The target is a DUF4352 domain-containing protein from Mumia.

Target sequence: MYGIDLSVAGSMVRRTVDGRRPSPNHVFVVADVEVTNRDDIPVAMSRVPAVFLAADGSQHEPAVPALWPDEEVVVGPHATETVKVLFDVARTKAAGGAVRIVRGNGPTGRRLHLAS

Starting minibinder sequence: SRPPKATIQRFFKKLDKIADKYPNDPDMQEYRKLLKEYKKEENRNPDKAWKIFKKIIKVYHRWRDSQ

The predicted pose of the binder on its target:
Amino acid sequence: MYGIDLSVAGSMVRRTVDGRRPSPNHVFVVADVEVTNRDDIPVAMSRVPAVFLAADGSQHEPAVPALWPDEEVVVGPHATETVKVLFDVARTKAAGGAVRIVRGNGPTGRRLHLAS
Amino acid sequence: SRPPKATIQRFFKKLDKIADKYPNDPDMQEYRKLLKEYKKEENRNPDKAWKIFKKIIKVYHRWRDSQ
């Protein structure tokens, strides 16, 4: 099976990330996502199917671009890389939330396509 | 991180076989153009060659997803 395995290794709140600033009165939630390529072919990816679920129940998509500082990361055959996924969220929503990998048949329930 | 050169060359050998089998496929024609540019840049401008390599990866996955 072709496959990319994704897991959230952790997250943190940052005011800036490698020179990038969030929107006014926002912070970044930065998720460390481990990406394992189980295929014999390299993959290039510019986004990860992840959401930030704030403590108030709101869901937030990743920023655009989602990955930083490299907006597009290559994961070689049978390799694991950690990528940083950024969420640009209001300062008041950052505490107590969680980052979650989205899979399945929701409104965006597409198979994971990591090449543009 | 950037894959080792041997890994990149194995990937190109795979694509070369596909391009030989489907010489009129638009994605395989794009691959051959990009490979030519990659080889032109790989020693003199490695960062540019890396960007071209990422495009080659995307061309392969686009072709595969359309099969």

Every structure and every effect on binding described here comes from computational prediction, not from measurement.

The complex between the target and the binder bearing K14I/D65E is predicted to be far looser than with the starting design. In the binder's first helix, I14 lies against target I41 as the lysine does. In its third helix, D65 only grazes target H113, whereas the longer glutamate reaches target Y2. These contacts do not explain so large a loss.

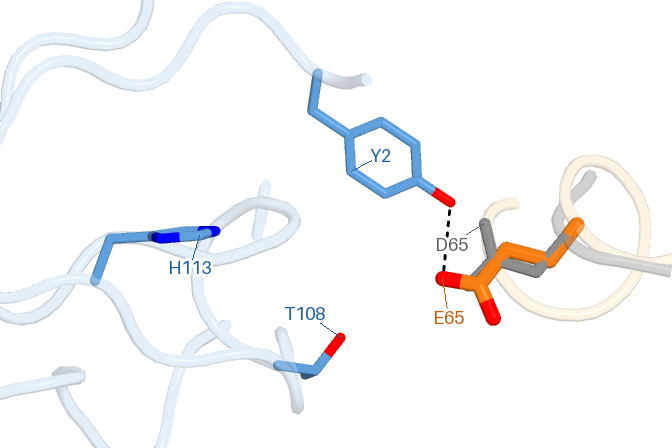
D65E is shown with target Y2, T108 and H113, with the old side chain in gray, the new one in orange and target residues in blue. In every panel, a dashed line is a polar contact in that particular model; a bond that most other predictions lack is treated as absent in the text.

Introducing I57T/R64Q is expected to lower binding sharply. Both positions are in helix 3, where I57 nestles among target P42, V43, A44 and V74, and R64 rests on target Y2 and forms a salt bridge with D39. The mutant cannot be placed reliably on the target. A smaller, polar residue in a hydrophobic patch and the loss of a charge pair are both plausible causes.

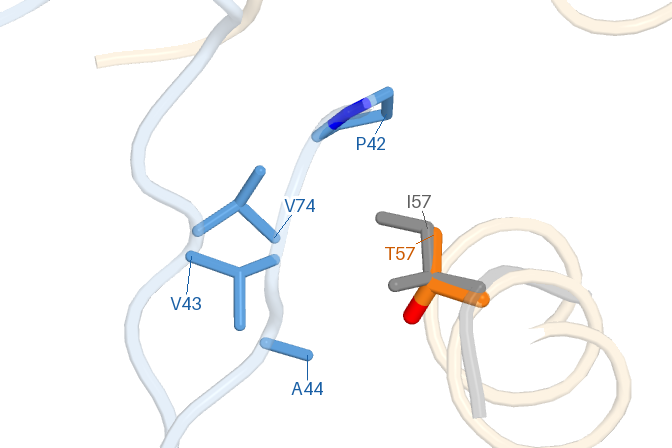
I57T is overlaid on the earlier design's pose, with target P42, V43, A44 and V74.

It seems that L15A/K51E, placed in the starting design, is favorable to predicted binding. Neither position 15 in helix 1 nor position 51 in helix 3 makes a lasting target contact, before or after, so the effect is probably indirect. Elsewhere, binder K14 gains a salt bridge with target D40, and binder H61 and R64 settle against target I41, while binder K54 loses its hydrogen bond to the backbone of target E72. This becomes the best design so far, and both mutations carry forward.

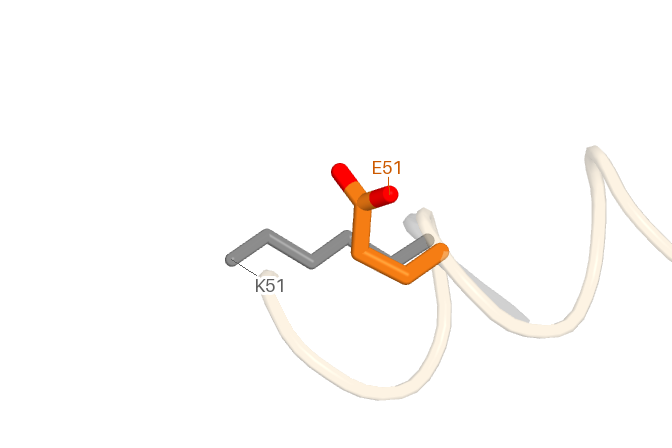
K51E is shown with no target residue near enough to be drawn.

With K14Q/R64S, the modelled complex is much looser than with the best design so far. Binder K14 and R64 pair with target D40 and D39 respectively, and both lean on target I41. Neutral replacements leave those neighboring aspartates without their positive partners, which may be why no clear binding mode emerges.

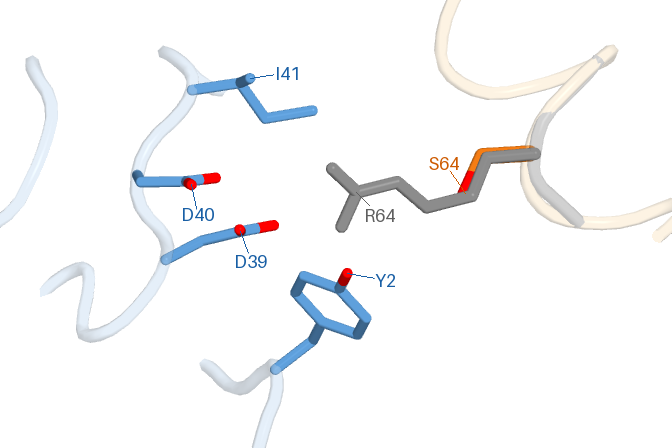
R64S is superimposed on the earlier design's pose, beside target Y2, D39, D40 and I41.

Introducing K14Q/K54R is predicted to weaken binding greatly. In helix 3, R54 keeps the lysine's contacts with target E72 and V74 and adds a salt bridge to E72. Q14, however, only brushes target D40 and I41. Losing the lysine's hold on that loop is the likelier cause, though the arginine may carry a cost of its own.

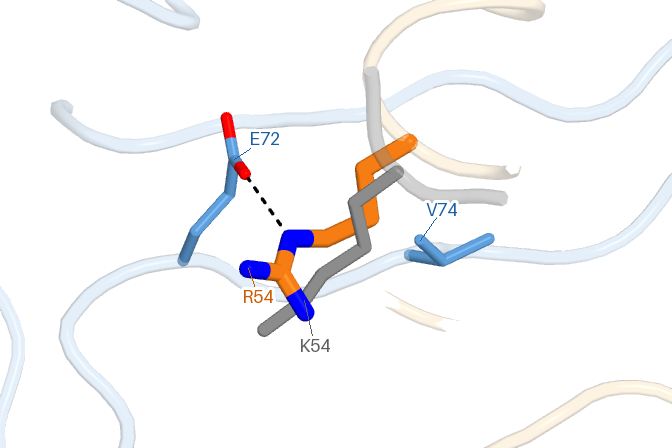
K54R is shown with target E72 and V74.

K54Y/R64I appears strongly unfavorable to computed binding. The mutations replace the lysine lying across target E72 and V74 and the arginine paired with target D39, and the binder's position becomes uncertain. Isoleucine could in principle suit target I41, but it has neither the reach nor the charge to engage the aspartate.

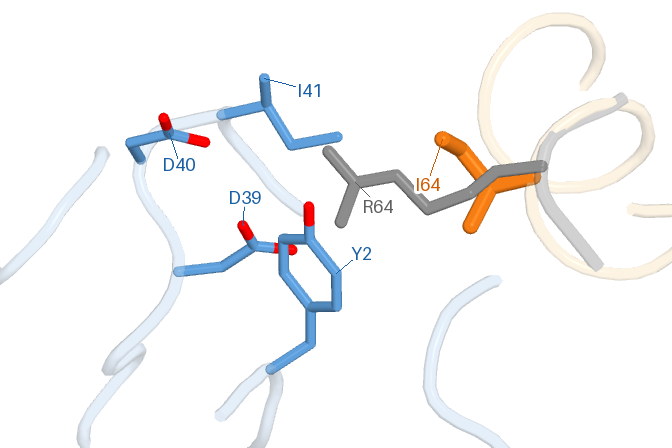
R64I is laid onto the earlier design's pose, near target Y2, D39, D40 and I41.

The binder bearing Y22F/H61Y is predicted to form a far looser complex. Binder Y22 is a loop residue with no consistent target contact, while H61, in helix 3, touches target I41 and hydrogen-bonds to the backbone of P42. The mutant has no dependable placement. Suspicion falls on H61Y, since a longer tyrosine is unlikely to reproduce the geometry of the histidine's bond.

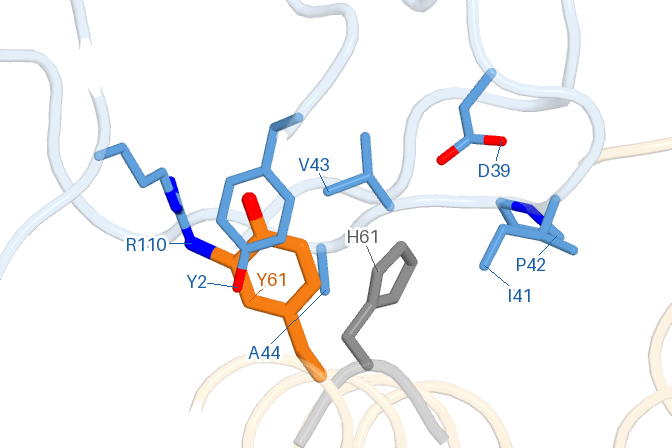
H61Y is shown among target Y2, D39, I41, P42, V43, A44 and R110.

Introducing S1I/F11Y is expected to reduce binding severely. S1, at the binder's N terminus, only skims target V74 and E81, whereas F11 in helix 1 sits on target I41 and P42. The new contacts cannot be read with confidence. A hydroxyl may be poorly accommodated against this nonpolar surface, but the two mutations are not separated.

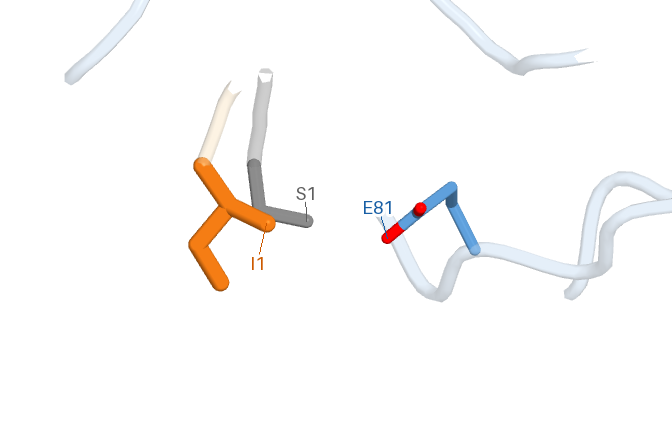
S1I is overlaid on the earlier design's pose, next to target E81.

Placed in the best design so far, K54Y/K58R seems unfavorable to predicted binding. Y54 leaves target V74, lies against A44, M45 and E72, and hydrogen-bonds to the backbone of M45 and S46. One turn along helix 3, R58 gives up the lysine's salt bridge with target E72 and hardly reaches target A44 and S116. The tyrosine's new interactions apparently do not repay what is lost.

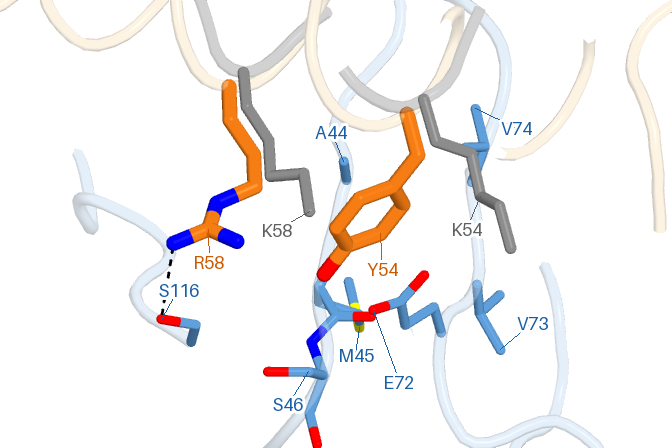
K54Y/K58R is shown with target A44, M45, S46, E72, V73, V74 and S116.

The complex with I57M/H61F is computed to be much weaker. Methionine puts a long, flexible chain where branched I57 fits against target P42, V43, A44 and V74, and phenylalanine cannot make the hydrogen bond from binder H61 to the backbone of target P42. Either change could account for the lack of a well-defined complex.

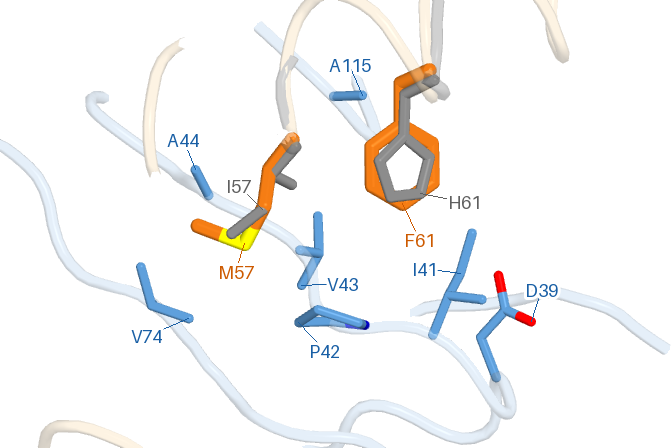
I57M/H61F is superimposed on the earlier design's pose, with target residues including I41, P42, V43, A44 and V74.

Introducing T7F/F11T is predicted to lower binding by a wide margin. In helix 1, small T7 meets target P77, and the F11 ring covers target I41 and P42. Exchanging them preserves the composition but leaves the docking unresolved. The ring probably cannot do the same job a turn earlier, and threonine covers little of the surface it vacates.

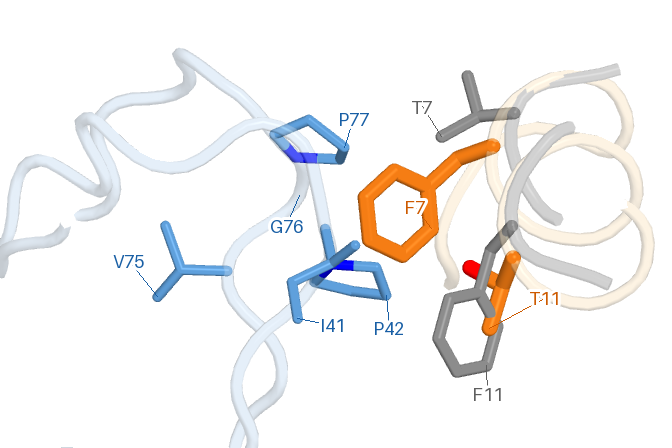
T7F/F11T is laid onto the earlier design's pose, with target I41, P42, V75, G76 and P77.

It seems that K54R/I57L is unfavorable to modelled binding. R54 again adds a salt bridge with target E72, L57 retains the contacts with target P42, V43, A44 and V74, and binder P3 gains one with target P42. The contacts alone do not account for the decline. Leucine's different branching may fit the patch less well.

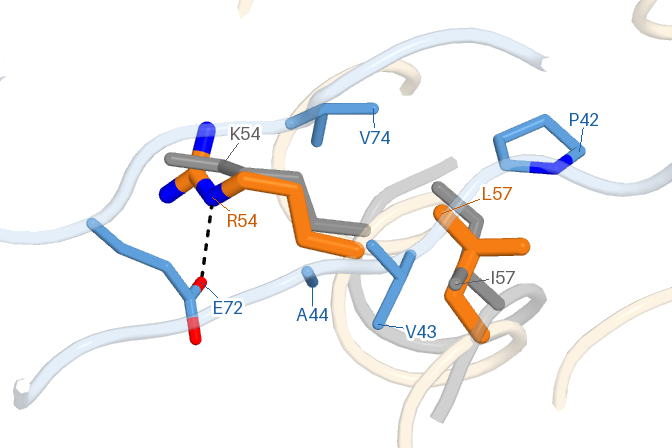
K54R/I57L is shown with target P42, V43, A44, E72 and V74.

With K54R/I57V, the predicted complex is far looser than with the best design so far. R54 makes the same contacts as in the preceding mutant, but V57 reaches only target P42 and V43, losing A44 and V74. Because the two mutants differ only at position 57, the extra loss belongs to valine, most likely because it is too short to span the patch.

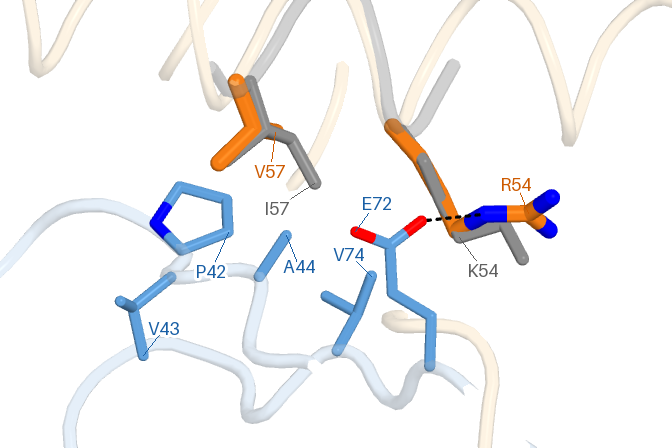
K54R/I57V is shown with target P42, V43, A44, E72 and V74.

Introducing F11W/R64V is expected to cut binding steeply. Tryptophan enlarges the ring that sits on target I41 and P42, while valine removes the salt bridge with target D39. No trustworthy arrangement of the two chains results, so crowding and lost charge both remain possible explanations.

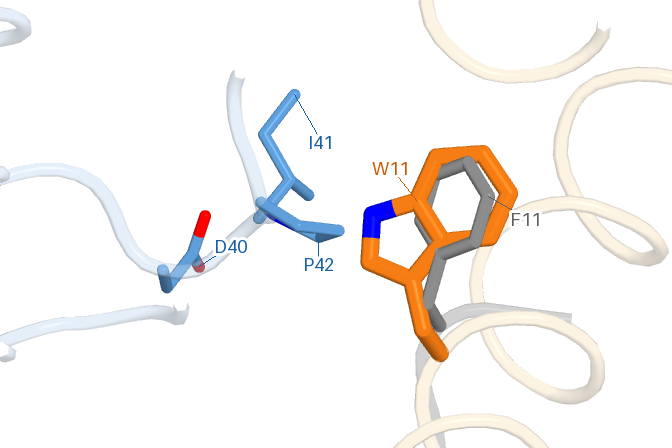
F11W is overlaid on the earlier design's pose, with target D40, I41 and P42.

K54N/R64W looks highly unfavorable to predicted binding. Asparagine offers less chain than K54 to lay across target E72 and V74, and tryptophan, although large, cannot replace the charge of R64 at target D39. The binder finds no convincing position, consistent with these acidic sites preferring long, positive partners.

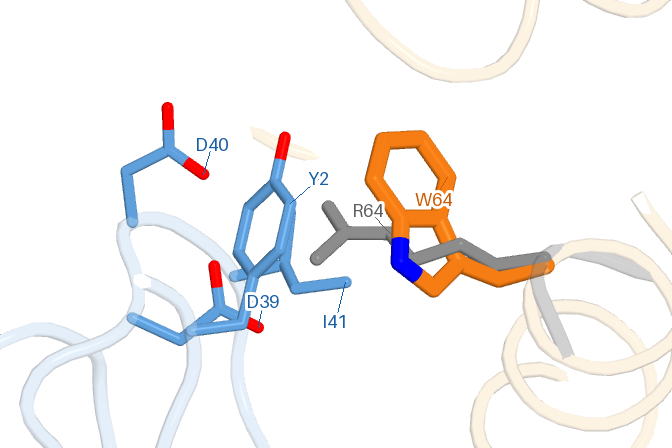
R64W is superimposed on the earlier design's pose, beside target Y2, D39, D40 and I41.

The binder bearing F11W/W50I forms a much looser complex in the prediction. Besides the larger ring at target I41 and P42, it loses the broad face that W50, in helix 3, presents to target V74. Its placement is uncertain even with binder R64 intact, which adds to the doubt about tryptophan at position 11 without clearing W50I.

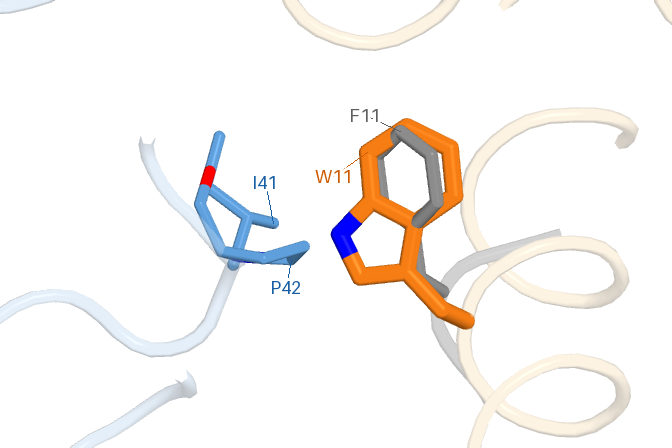
F11W is laid onto the earlier design's pose, with target I41 and P42.

Introducing F11E/K58E is predicted to lower binding drastically. One glutamate replaces the ring on nonpolar target I41 and P42, and the other reverses the charge that pairs with target E72. There is no reliable pose to inspect, but lost hydrophobic burial and charge repulsion are reasonable inferences.

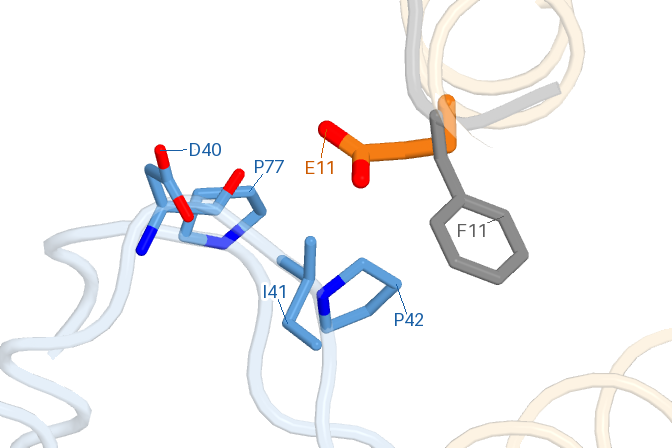
F11E is overlaid on the earlier design's pose, with target D40, I41, P42 and P77.

It seems that P3L/R10E, placed in the best design so far, is favorable to computed binding. In the binder's N-terminal loop, P3 touches only target V74, whereas L3 spreads across P42, V74 and G76. Position 10, in helix 1, has no persistent target contact with either side chain. Binder K14 also trades its contact with target I41 for a hydrogen bond to the backbone of D40. Wider hydrophobic coverage by leucine is the simplest explanation, although R10E may contribute. Both mutations are kept.

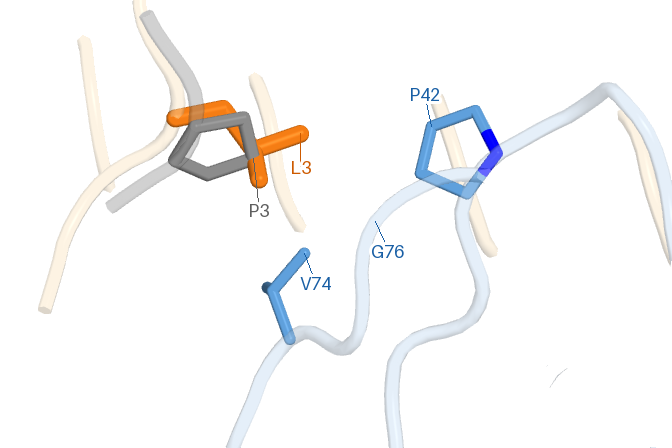
P3L is shown with target P42, V74 and G76.

The best design overall carries P3L/R10E/L15A/K51E and is predicted to bind far better than the starting design, with a confidently modelled interface.

Final sequence: SRLPKATIQEFFKKADKIADKYPNDPDMQEYRKLLKEYKKEENRNPDKAWEIFKKIIKVYHRWRDSQ

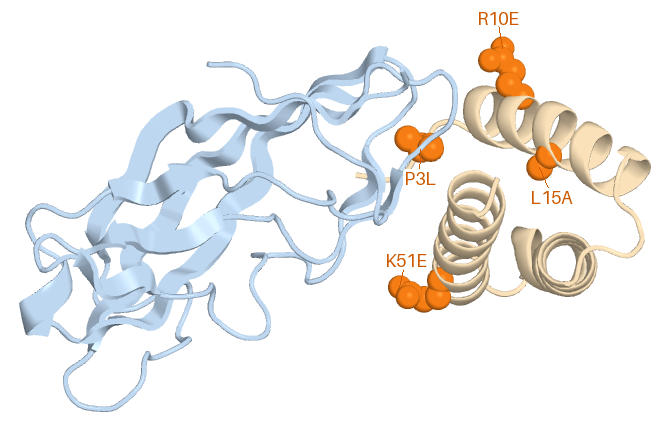
The whole final complex is shown with the target in pale blue, the binder in pale orange and the side chains that differ from the start as orange spheres.

The predictions favor a binder that covers the target's nonpolar stretch from I41 to A44, together with V74, using closely fitted side chains. Binder I57 is central, with F11 over target I41 and P42, Y60 on I41, W50 on V74 and T7 on P77. Leucine at binder position 3 extends that cover, and histidine at 61 combines packing with a hydrogen bond to the backbone of target P42.

Around this core, the predictions favor positive residues facing the target's acids: binder K14 at D40, R64 at D39, and K54 and K58 at E72. In the final design, binder D65 also pairs with target R110. Binder E51 lies near the like-charged target E72, so it should not be assumed helpful by itself.

Since the mutations come in pairs, most individual preferences remain inferences. Still, every mutant that replaces binder F11, K14, H61 or R64 is predicted to bind far worse, and none that alters K54, I57 or K58 comes out ahead. The changes to avoid are removing the charges opposite target D39 and D40, shortening binder residue 57, and trading the rings at 11 or 61 for other aromatics, however conservative that looks. Both predicted gains come from changes at the edge of the interface or away from it, with the core residues left in place.